The target is the cell division protein ZapA from Emticicia.

Target sequence: MADNEKIEINLTVLRRVVTLKVQPELEPYFRKANALVNQRLSFYINNNKDAMMDFLDFLIIIAIEGIVENQKNQDKYLLLQEDLDKRLEELSNRLSLN

Starting binder sequence: SDAEDAKKLGDFAAAGAKRLAELLAKGEAGKYDSDDLQDLLDDVQDRQDAADLGGNRRAKRTLNTLSNIVFVLAFIIAVVYAPTEEEAKKKKKS

Predicted starting complex, target first:
């Protein structure tokens, strides 16, 4: 099957072990994201010990922050793509004139 | 066309929502398993790969965002219902 290239990884969040299969080239990104989530969770939990805070609220906030950052990066990437397209069109036109 | 692309995005979101509801139901029933998460993620990836949005960059961006939302929600469900580190260690001892 085409999925035989994926590897199994274990990611730990709030002392729970989530198992998933990822493409090998993506493993470093999953591990970095997992570390950042745990770091932010630790910060929120440690600064809110007195409240009956649901850790799920912190997880949702962190998830929304991640999606927002991804959307901002996608917008930046799209603008760079458009700029590259314009530069390639200018080059193509110059070569046709030569 | 734009109408065809919008329908494809809607169908993708609806399929994702259904898979999320199934995963949550298994978690609530105490039957969460990592294979259930993996089945969901595989289905989402297959649907994303199969979506033919042509050169519609905005629709492709929306599809990527929907896929990320489904992944994040599935991961949160998995965190809530996945085994603890202690439970995982007990399985290794047997």
């Amino acid at each position: 099957m085409a999925d035989n290239e994926k590897i199994e990884i274990n990611l730990t969040v709030l002392r729970r072990v989530v198992t998933l299969k990822v493409q090998p080239e993506l493993e470093p990104y999953f591990r970095k994201a997992n570390a950042l989530v745990n770091q932010r969770l630790s910060f929120y939990i440690n600064n809110n010990k007195d409240a009956m805070m649901d850790f799920l609220d912190f997880l949702i906030i962190i998830a929304i922050e991640g999606i927002v950052e991804n959307q901002k990066n996608q917008d930046k990437y799209l603008l760079l793509q458009e700029d590259l397209d314009k530069r390639l069109e200018e080059l193509s036109n110059r070569l046709s004139l030569n | 066309s734009d109408a065809e692309d919008a329908k494809k995005l809607g169908d993708f979101a609806a399929a994702g929502a259904k898979r999320l509801a199934e995963l949550l139901a298994k978690g609530e029933a105490g039957k969460y398993d990592s294979d259930d998460l993996q089945d969901l993620l595989d289905d989402v990836q297959d649907r994303q790969d199969a979506a033919d949005l042509g050169g519609n960059r905005r629709a492709k961006r929306t599809l990527n965002t929907l896929s990320n939302i489904v992944f994040v929600l599935a991961f949160i469900i998995a965190v809530v219902y996945a085994p603890t580190e202690e439970e995982a260690k007990k399985k290794k001892k047997s």

All structures and binding effects described here are computed predictions, not laboratory measurements.

The first mutant is T65S/A82I. Binder T65, in helix 3, only grazes target Q71, while A82, in the following loop, rests against target V18 and hydrogen-bonds through its backbone to target R16. With this pair, predicted binding suffers. S65 forms a hydrogen bond to Q71 and I82 adds packing against R16, but binder S34, L41 and A78 lose their hold on target T19, L20 and V18, despite new contacts from binder L37 and T84. The bulkier isoleucine may displace the binder along this strand, although the edits are not separated. The starting design remains the current lead.

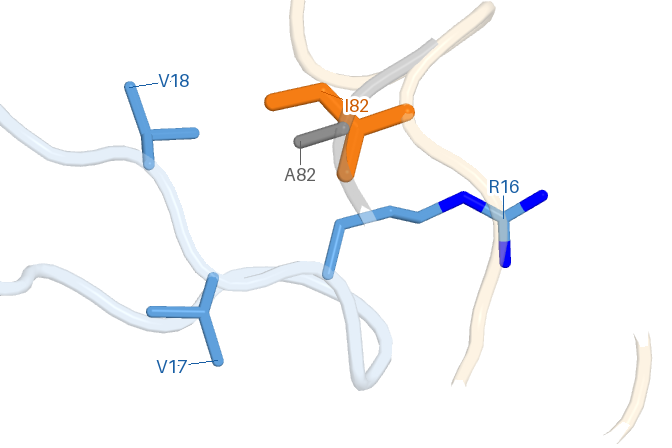
Binder edit A82I beside target R16, V17 and V18, with the old side chain in gray, the new one in orange and target residues in blue. These views use one predicted model apiece and draw its polar contacts as dashes; the description keeps to bonds found in a majority of the models.

R61L replaces a helix 3 arginine that forms a salt bridge with target D75. The R61L variant is predicted to bind the target better. L61 gives up the bridge and lies against Q74 and L78 on the target helix. Covering this partly nonpolar surface is probably worth more than an ion pair that competes with water. R61L is carried forward in the current lead.

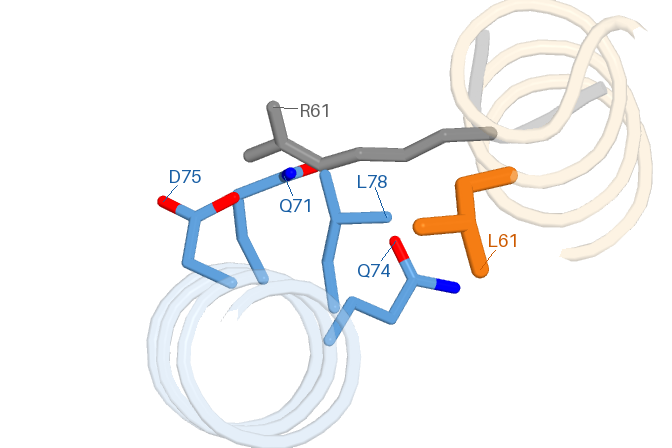
Binder edit R61L with target Q71, Q74, D75 and L78.

I76Q changes a helix 3 residue that sits against target L59. Modelled binding is down relative to the current lead. Q76 still touches L59 and hydrogen-bonds to its backbone, and binder V80 reaches target L56. The new bond apparently does not repay the cost of placing a polar amide on a hydrophobic patch, and I76 is retained.

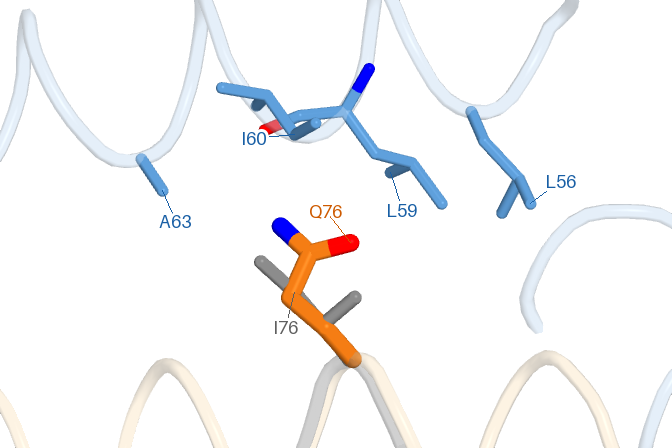
Binder edit I76Q with target L56, L59, I60 and A63.

A82E puts an acid in place of the loop alanine that contacts target R16 and V18. Here predicted binding suffers severely, and the edit is dropped. The binder cannot be placed reliably on the target, so no new contacts can be assigned. Although R16 offers a positive charge nearby, a long, charged side chain probably fits poorly against V18, where the binder backbone approaches the target strand.

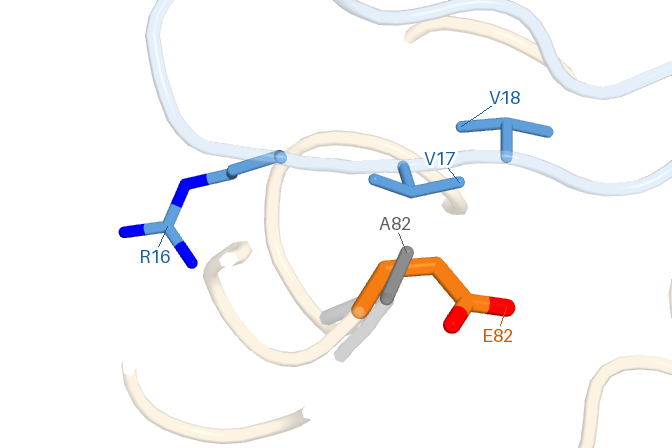
Binder edit A82E with target R16, V17 and V18.

E85K reverses a charge in binder helix 4. In the current lead, E85 touches target T12, R15 and V17, and forms both a salt bridge and a backbone-to-backbone hydrogen bond with R15. The E85K variant is expected to bind about as well. K85 loses the bridge and the packing on R15 but keeps the rest, while binder V79 gains contact with target V18 and F55. The charge thus seems to matter little, and E85 stays.

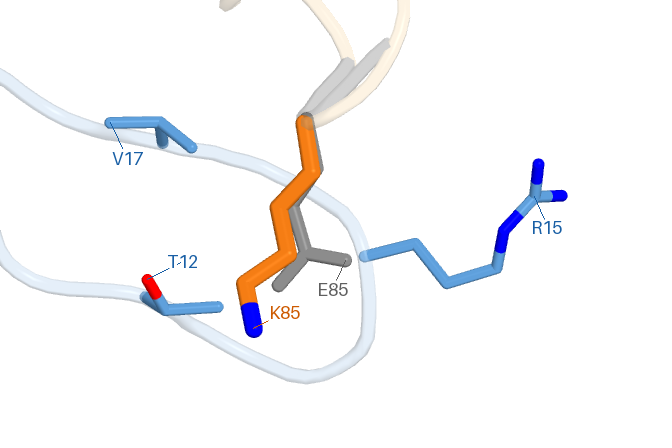
Binder edit E85K with target T12, R15 and V17.

N68F/A82S alters a helix 3 asparagine that brushes target N70, together with the alanine beside target R16 and V18. Computed binding is flat against the current lead. F68 covers target I67 and N70, and S82 keeps the alanine's contacts while adding a hydrogen bond to the backbone of target V17. Binder V79 gains target V18, but binder L41 loses target L20 and binder D42 comes near the like-charged target D3. Gains and losses may cancel, and the pair is not adopted.

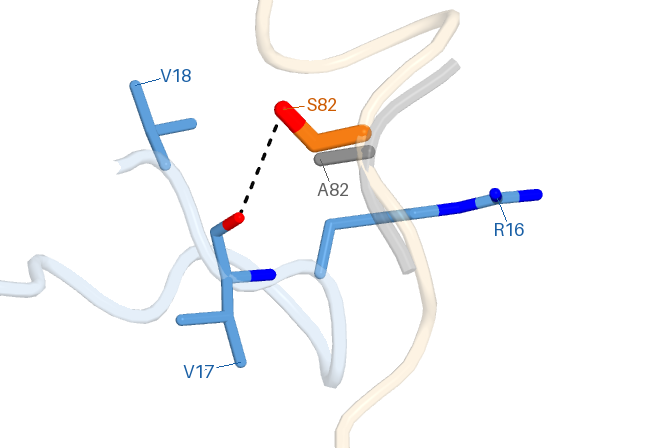
Binder edit A82S with target R16, V17 and V18.

I76E/A82L changes the isoleucine lying on target L59 and the alanine lying on target V18. For this pair, predicted binding falls sharply, and the model finds no dependable arrangement of the complex. A charge on the hydrophobic patch and extra bulk beside the strand are both plausible causes, in line with the earlier mutants at these positions. Neither edit is kept.

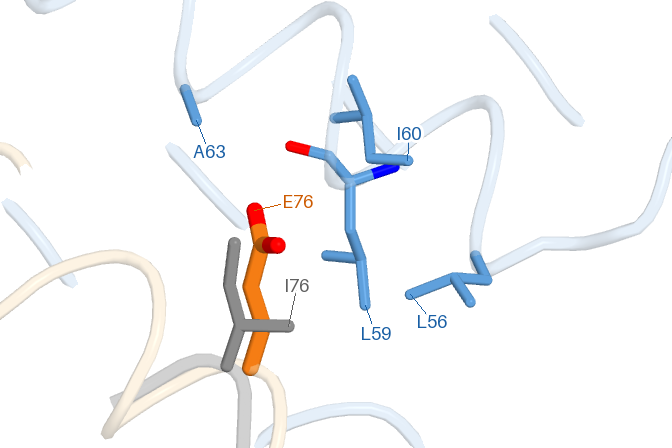
Binder edit I76E with target L56, L59, I60 and A63.

A82S is next tested alone, again replacing the alanine that contacts target R16 and V18. This variant is predicted to bind the target better. S82 preserves the backbone hydrogen bond and the packing, and binder V79 now also reaches R16 and V18. Serine seems small enough to fit while letting the end of helix 3 settle closer to the strand. The result also suggests that N68F offset this benefit in the earlier pair. A82S joins R61L in the current lead.

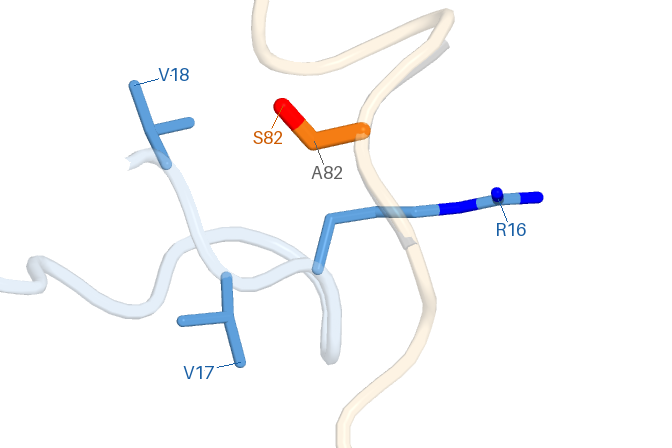
Binder edit A82S, made alone, with target R16, V17 and V18.

N68L/V80F edits helix 3 at the asparagine that skims target N70 and at a valine that meets target L56. Modelled binding is up on the current lead. L68 sits more firmly against N70, whereas F80 leaves L56 and makes only glancing contact with target R16. Leucine may cover the surface at N70 without the bulk of phenylalanine, but the contacts show no clear role for F80, and neither edit can be credited alone. Both enter the current lead.

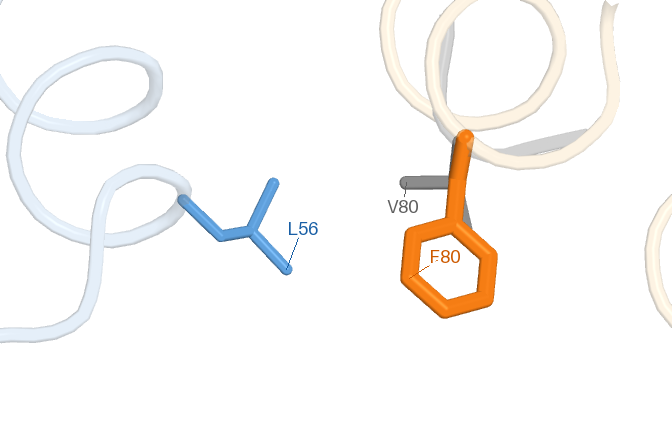
Binder edit V80F with target L56.

D42N removes the charge from a helix 2 aspartate that forms a salt bridge with target K6. Predicted binding is essentially unaffected. N42 hydrogen-bonds to the same lysine, so a neutral polar partner appears sufficient here. The current lead keeps D42.

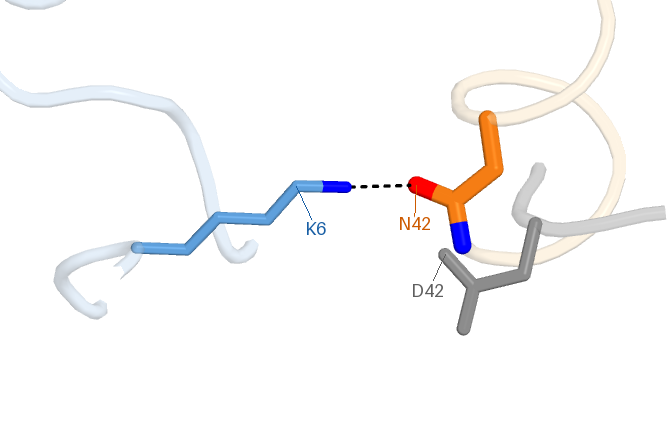
Binder edit D42N with target K6.

L37H/P83S changes a helix 2 leucine in light contact with target V18, T19 and L20, and a loop proline whose backbone hydrogen-bonds to that of target V17. The variant is predicted to bind far worse, with no trustworthy placement on the target. Histidine may disturb the nonpolar packing near the strand, and serine may loosen a loop that proline holds in shape. Their effects cannot be separated, and both are discarded.

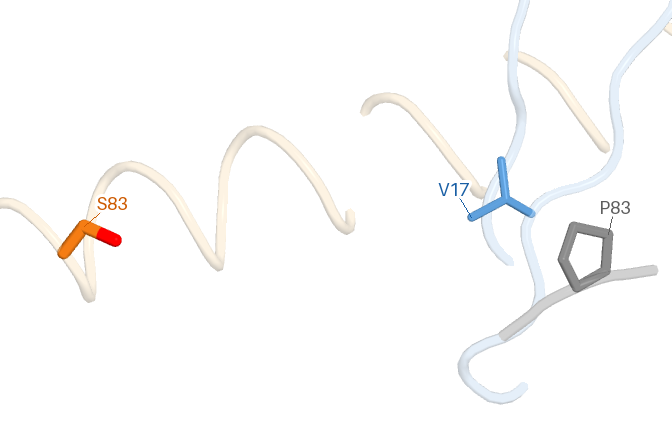
Binder edit P83S with target V17, the mutant superimposed on the earlier design's position.

I76V/S82G shortens the side chains that rest on target L59 and V18, respectively. Computed binding is down from the current lead. V76 no longer reaches L59 and only brushes target L56. G82 keeps the backbone bond to target R16 but loses V18, and binder T84 loses its contact with R16. Both sites seem underfilled, though either edit could account for the decline, and the pair is set aside.

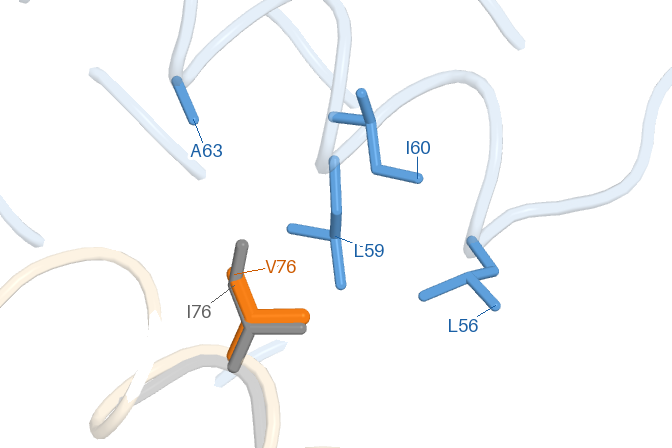
Binder edit I76V with target L56, L59, I60 and A63.

P83D/E85D places aspartates at the proline bonded to the backbone of target V17 and at the glutamate that lies across target T12 and R15. With these edits, predicted binding suffers. The backbone hydrogen bonds to V17 and R15 survive, but D85 no longer packs against T12 or R15, and binder S82 loses target V18. The shorter side chain, a more flexible loop, or both may be responsible. The current lead is unchanged.

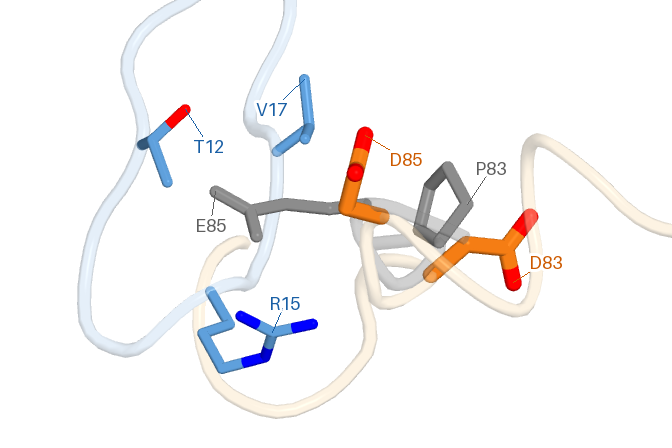
Binder edits P83D and E85D with target T12, R15 and V17.

F71Y/E85A modifies the helix 3 phenylalanine that nestles against target L20 and F30, along with the glutamate on target T12 and R15. The variant is expected to bind the target worse and is not retained. Y71 makes no persistent target contact, and A85 keeps only the backbone bond to R15. A hydroxyl may be poorly tolerated in the nonpolar site. Position 85 may also need length, since lysine is tolerated while both mutants with shorter residues decline, but each of those carries a second edit.

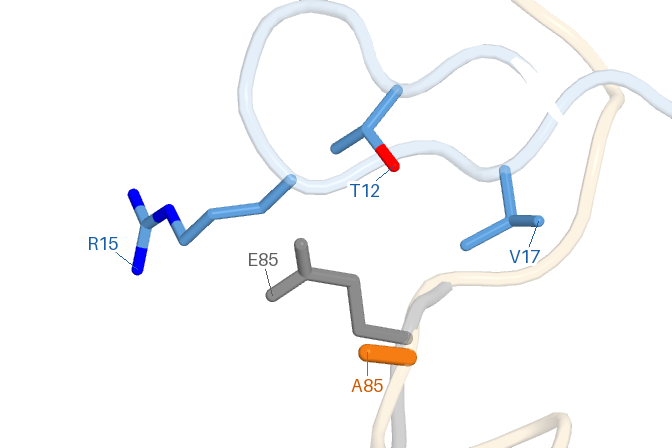
Binder edit E85A with target T12, R15 and V17.

A88I enlarges a helix 4 alanine that just reaches target V17. Modelled binding is level with the current lead. I88 makes fuller contact with V17, but binder V79 loses target R16. The added packing at the edge of the interface may simply balance that loss, and A88 stays.

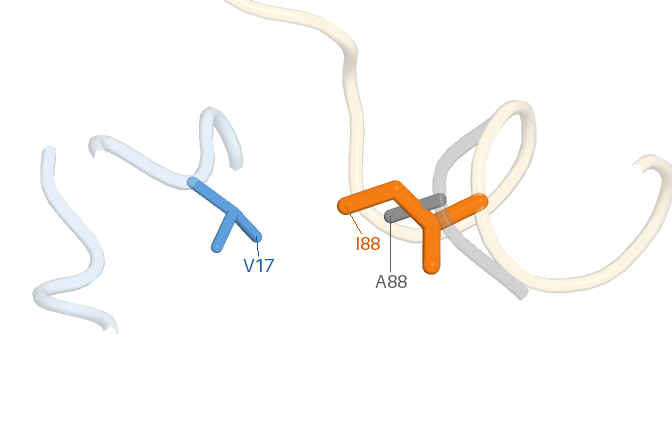
Binder edit A88I with target V17.

Q38E acidifies a helix 2 glutamine that lies against target K21 and hydrogen-bonds to its backbone. Predicted binding is about the same. E38 keeps the packing, loses the hydrogen bond and forms no salt bridge with the lysine, while the backbone of binder L61 gains a hydrogen bond to target Q74. The original bond seems dispensable or compensated, and the edit is not carried forward.

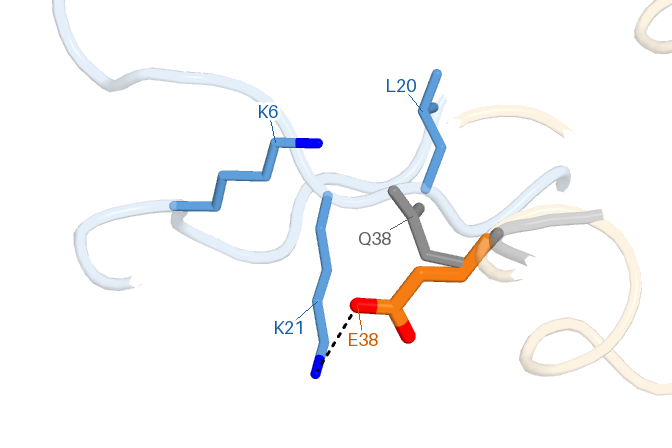
Binder edit Q38E with target K6, L20 and K21.

L37S replaces the leucine in loose contact with target V18, T19 and L20. The L37S variant is predicted to bind worse. S37 has no lasting contact with the target, and binder S34, F71 and A78 lose target T19, L20 and V18, respectively. Binder F75 gains L20 and binder L61 bonds to target Q74, without making up the difference. L37 probably supports the neighbouring residues that grip the strand, which would also fit the L37H/P83S result, and it is retained.

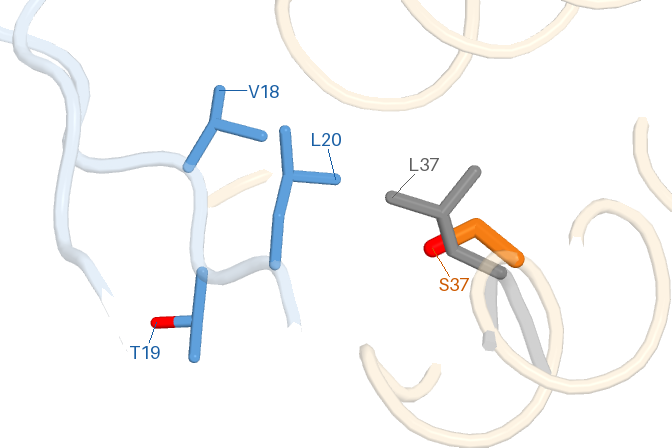
Binder edit L37S with target V18, T19 and L20.

The best design overall carries R61L/N68L/V80F/A82S. It is predicted to bind far better than the starting design, and its interface is modelled with confidence.

Final binder sequence: SDAEDAKKLGDFAAAGAKRLAELLAKGEAGKYDSDDLQDLLDDVQDRQDAADLGGNRRAKLTLNTLSLIVFVLAFIIAVFYSPTEEEAKKKKKS

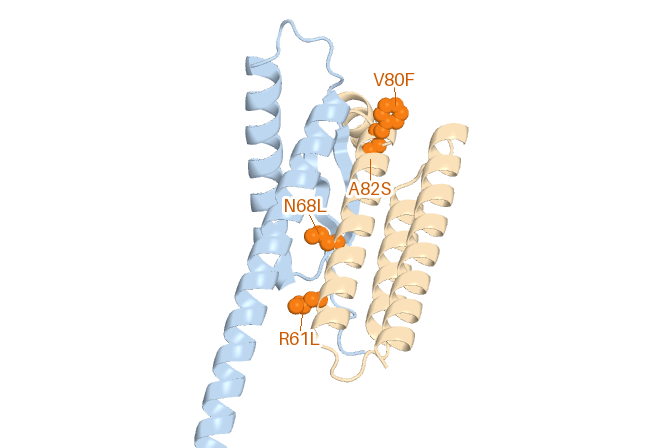
The whole final complex, with the target in pale blue, the binder in pale orange and the side chains that differ from the start as orange spheres.

Against this target, the predictions favor a hydrophobic face on binder helix 3. F71 meets target L20 and F30, F75 and V79 cover the strand surface around target V13 and V18, and V72 and I76 meet target A63 and L59. The roles of V72, F75 and V79 rest on contacts alone. Along the target helix, leucine is preferred to arginine at binder position 61, beside target Q74 and L78. L68 and F80 are supported only as a pair, and L37 is best kept as a nonpolar support.

At the target strand, the favored design hydrogen-bonds through the backbones of binder residues 82, 83 and 85 to target R16, V17 and R15. Position 82 needs a small side chain, with serine the best tested. Proline at 83 and a long side chain at 85 are the safer choices, though that evidence comes from paired edits. Charge appears to matter little at binder positions 38, 42 and 85, and extra bulk at 88 brings no predicted gain.

The predictions argue against polar residues at binder positions 37 and 76 and against glutamate at 82. Less firmly, they disfavor bulky residues or glycine at 82, valine at 76 and tyrosine at 71. Overall, they reward close nonpolar packing and an undisturbed fit along the strand more than added hydrogen bonds or salt bridges.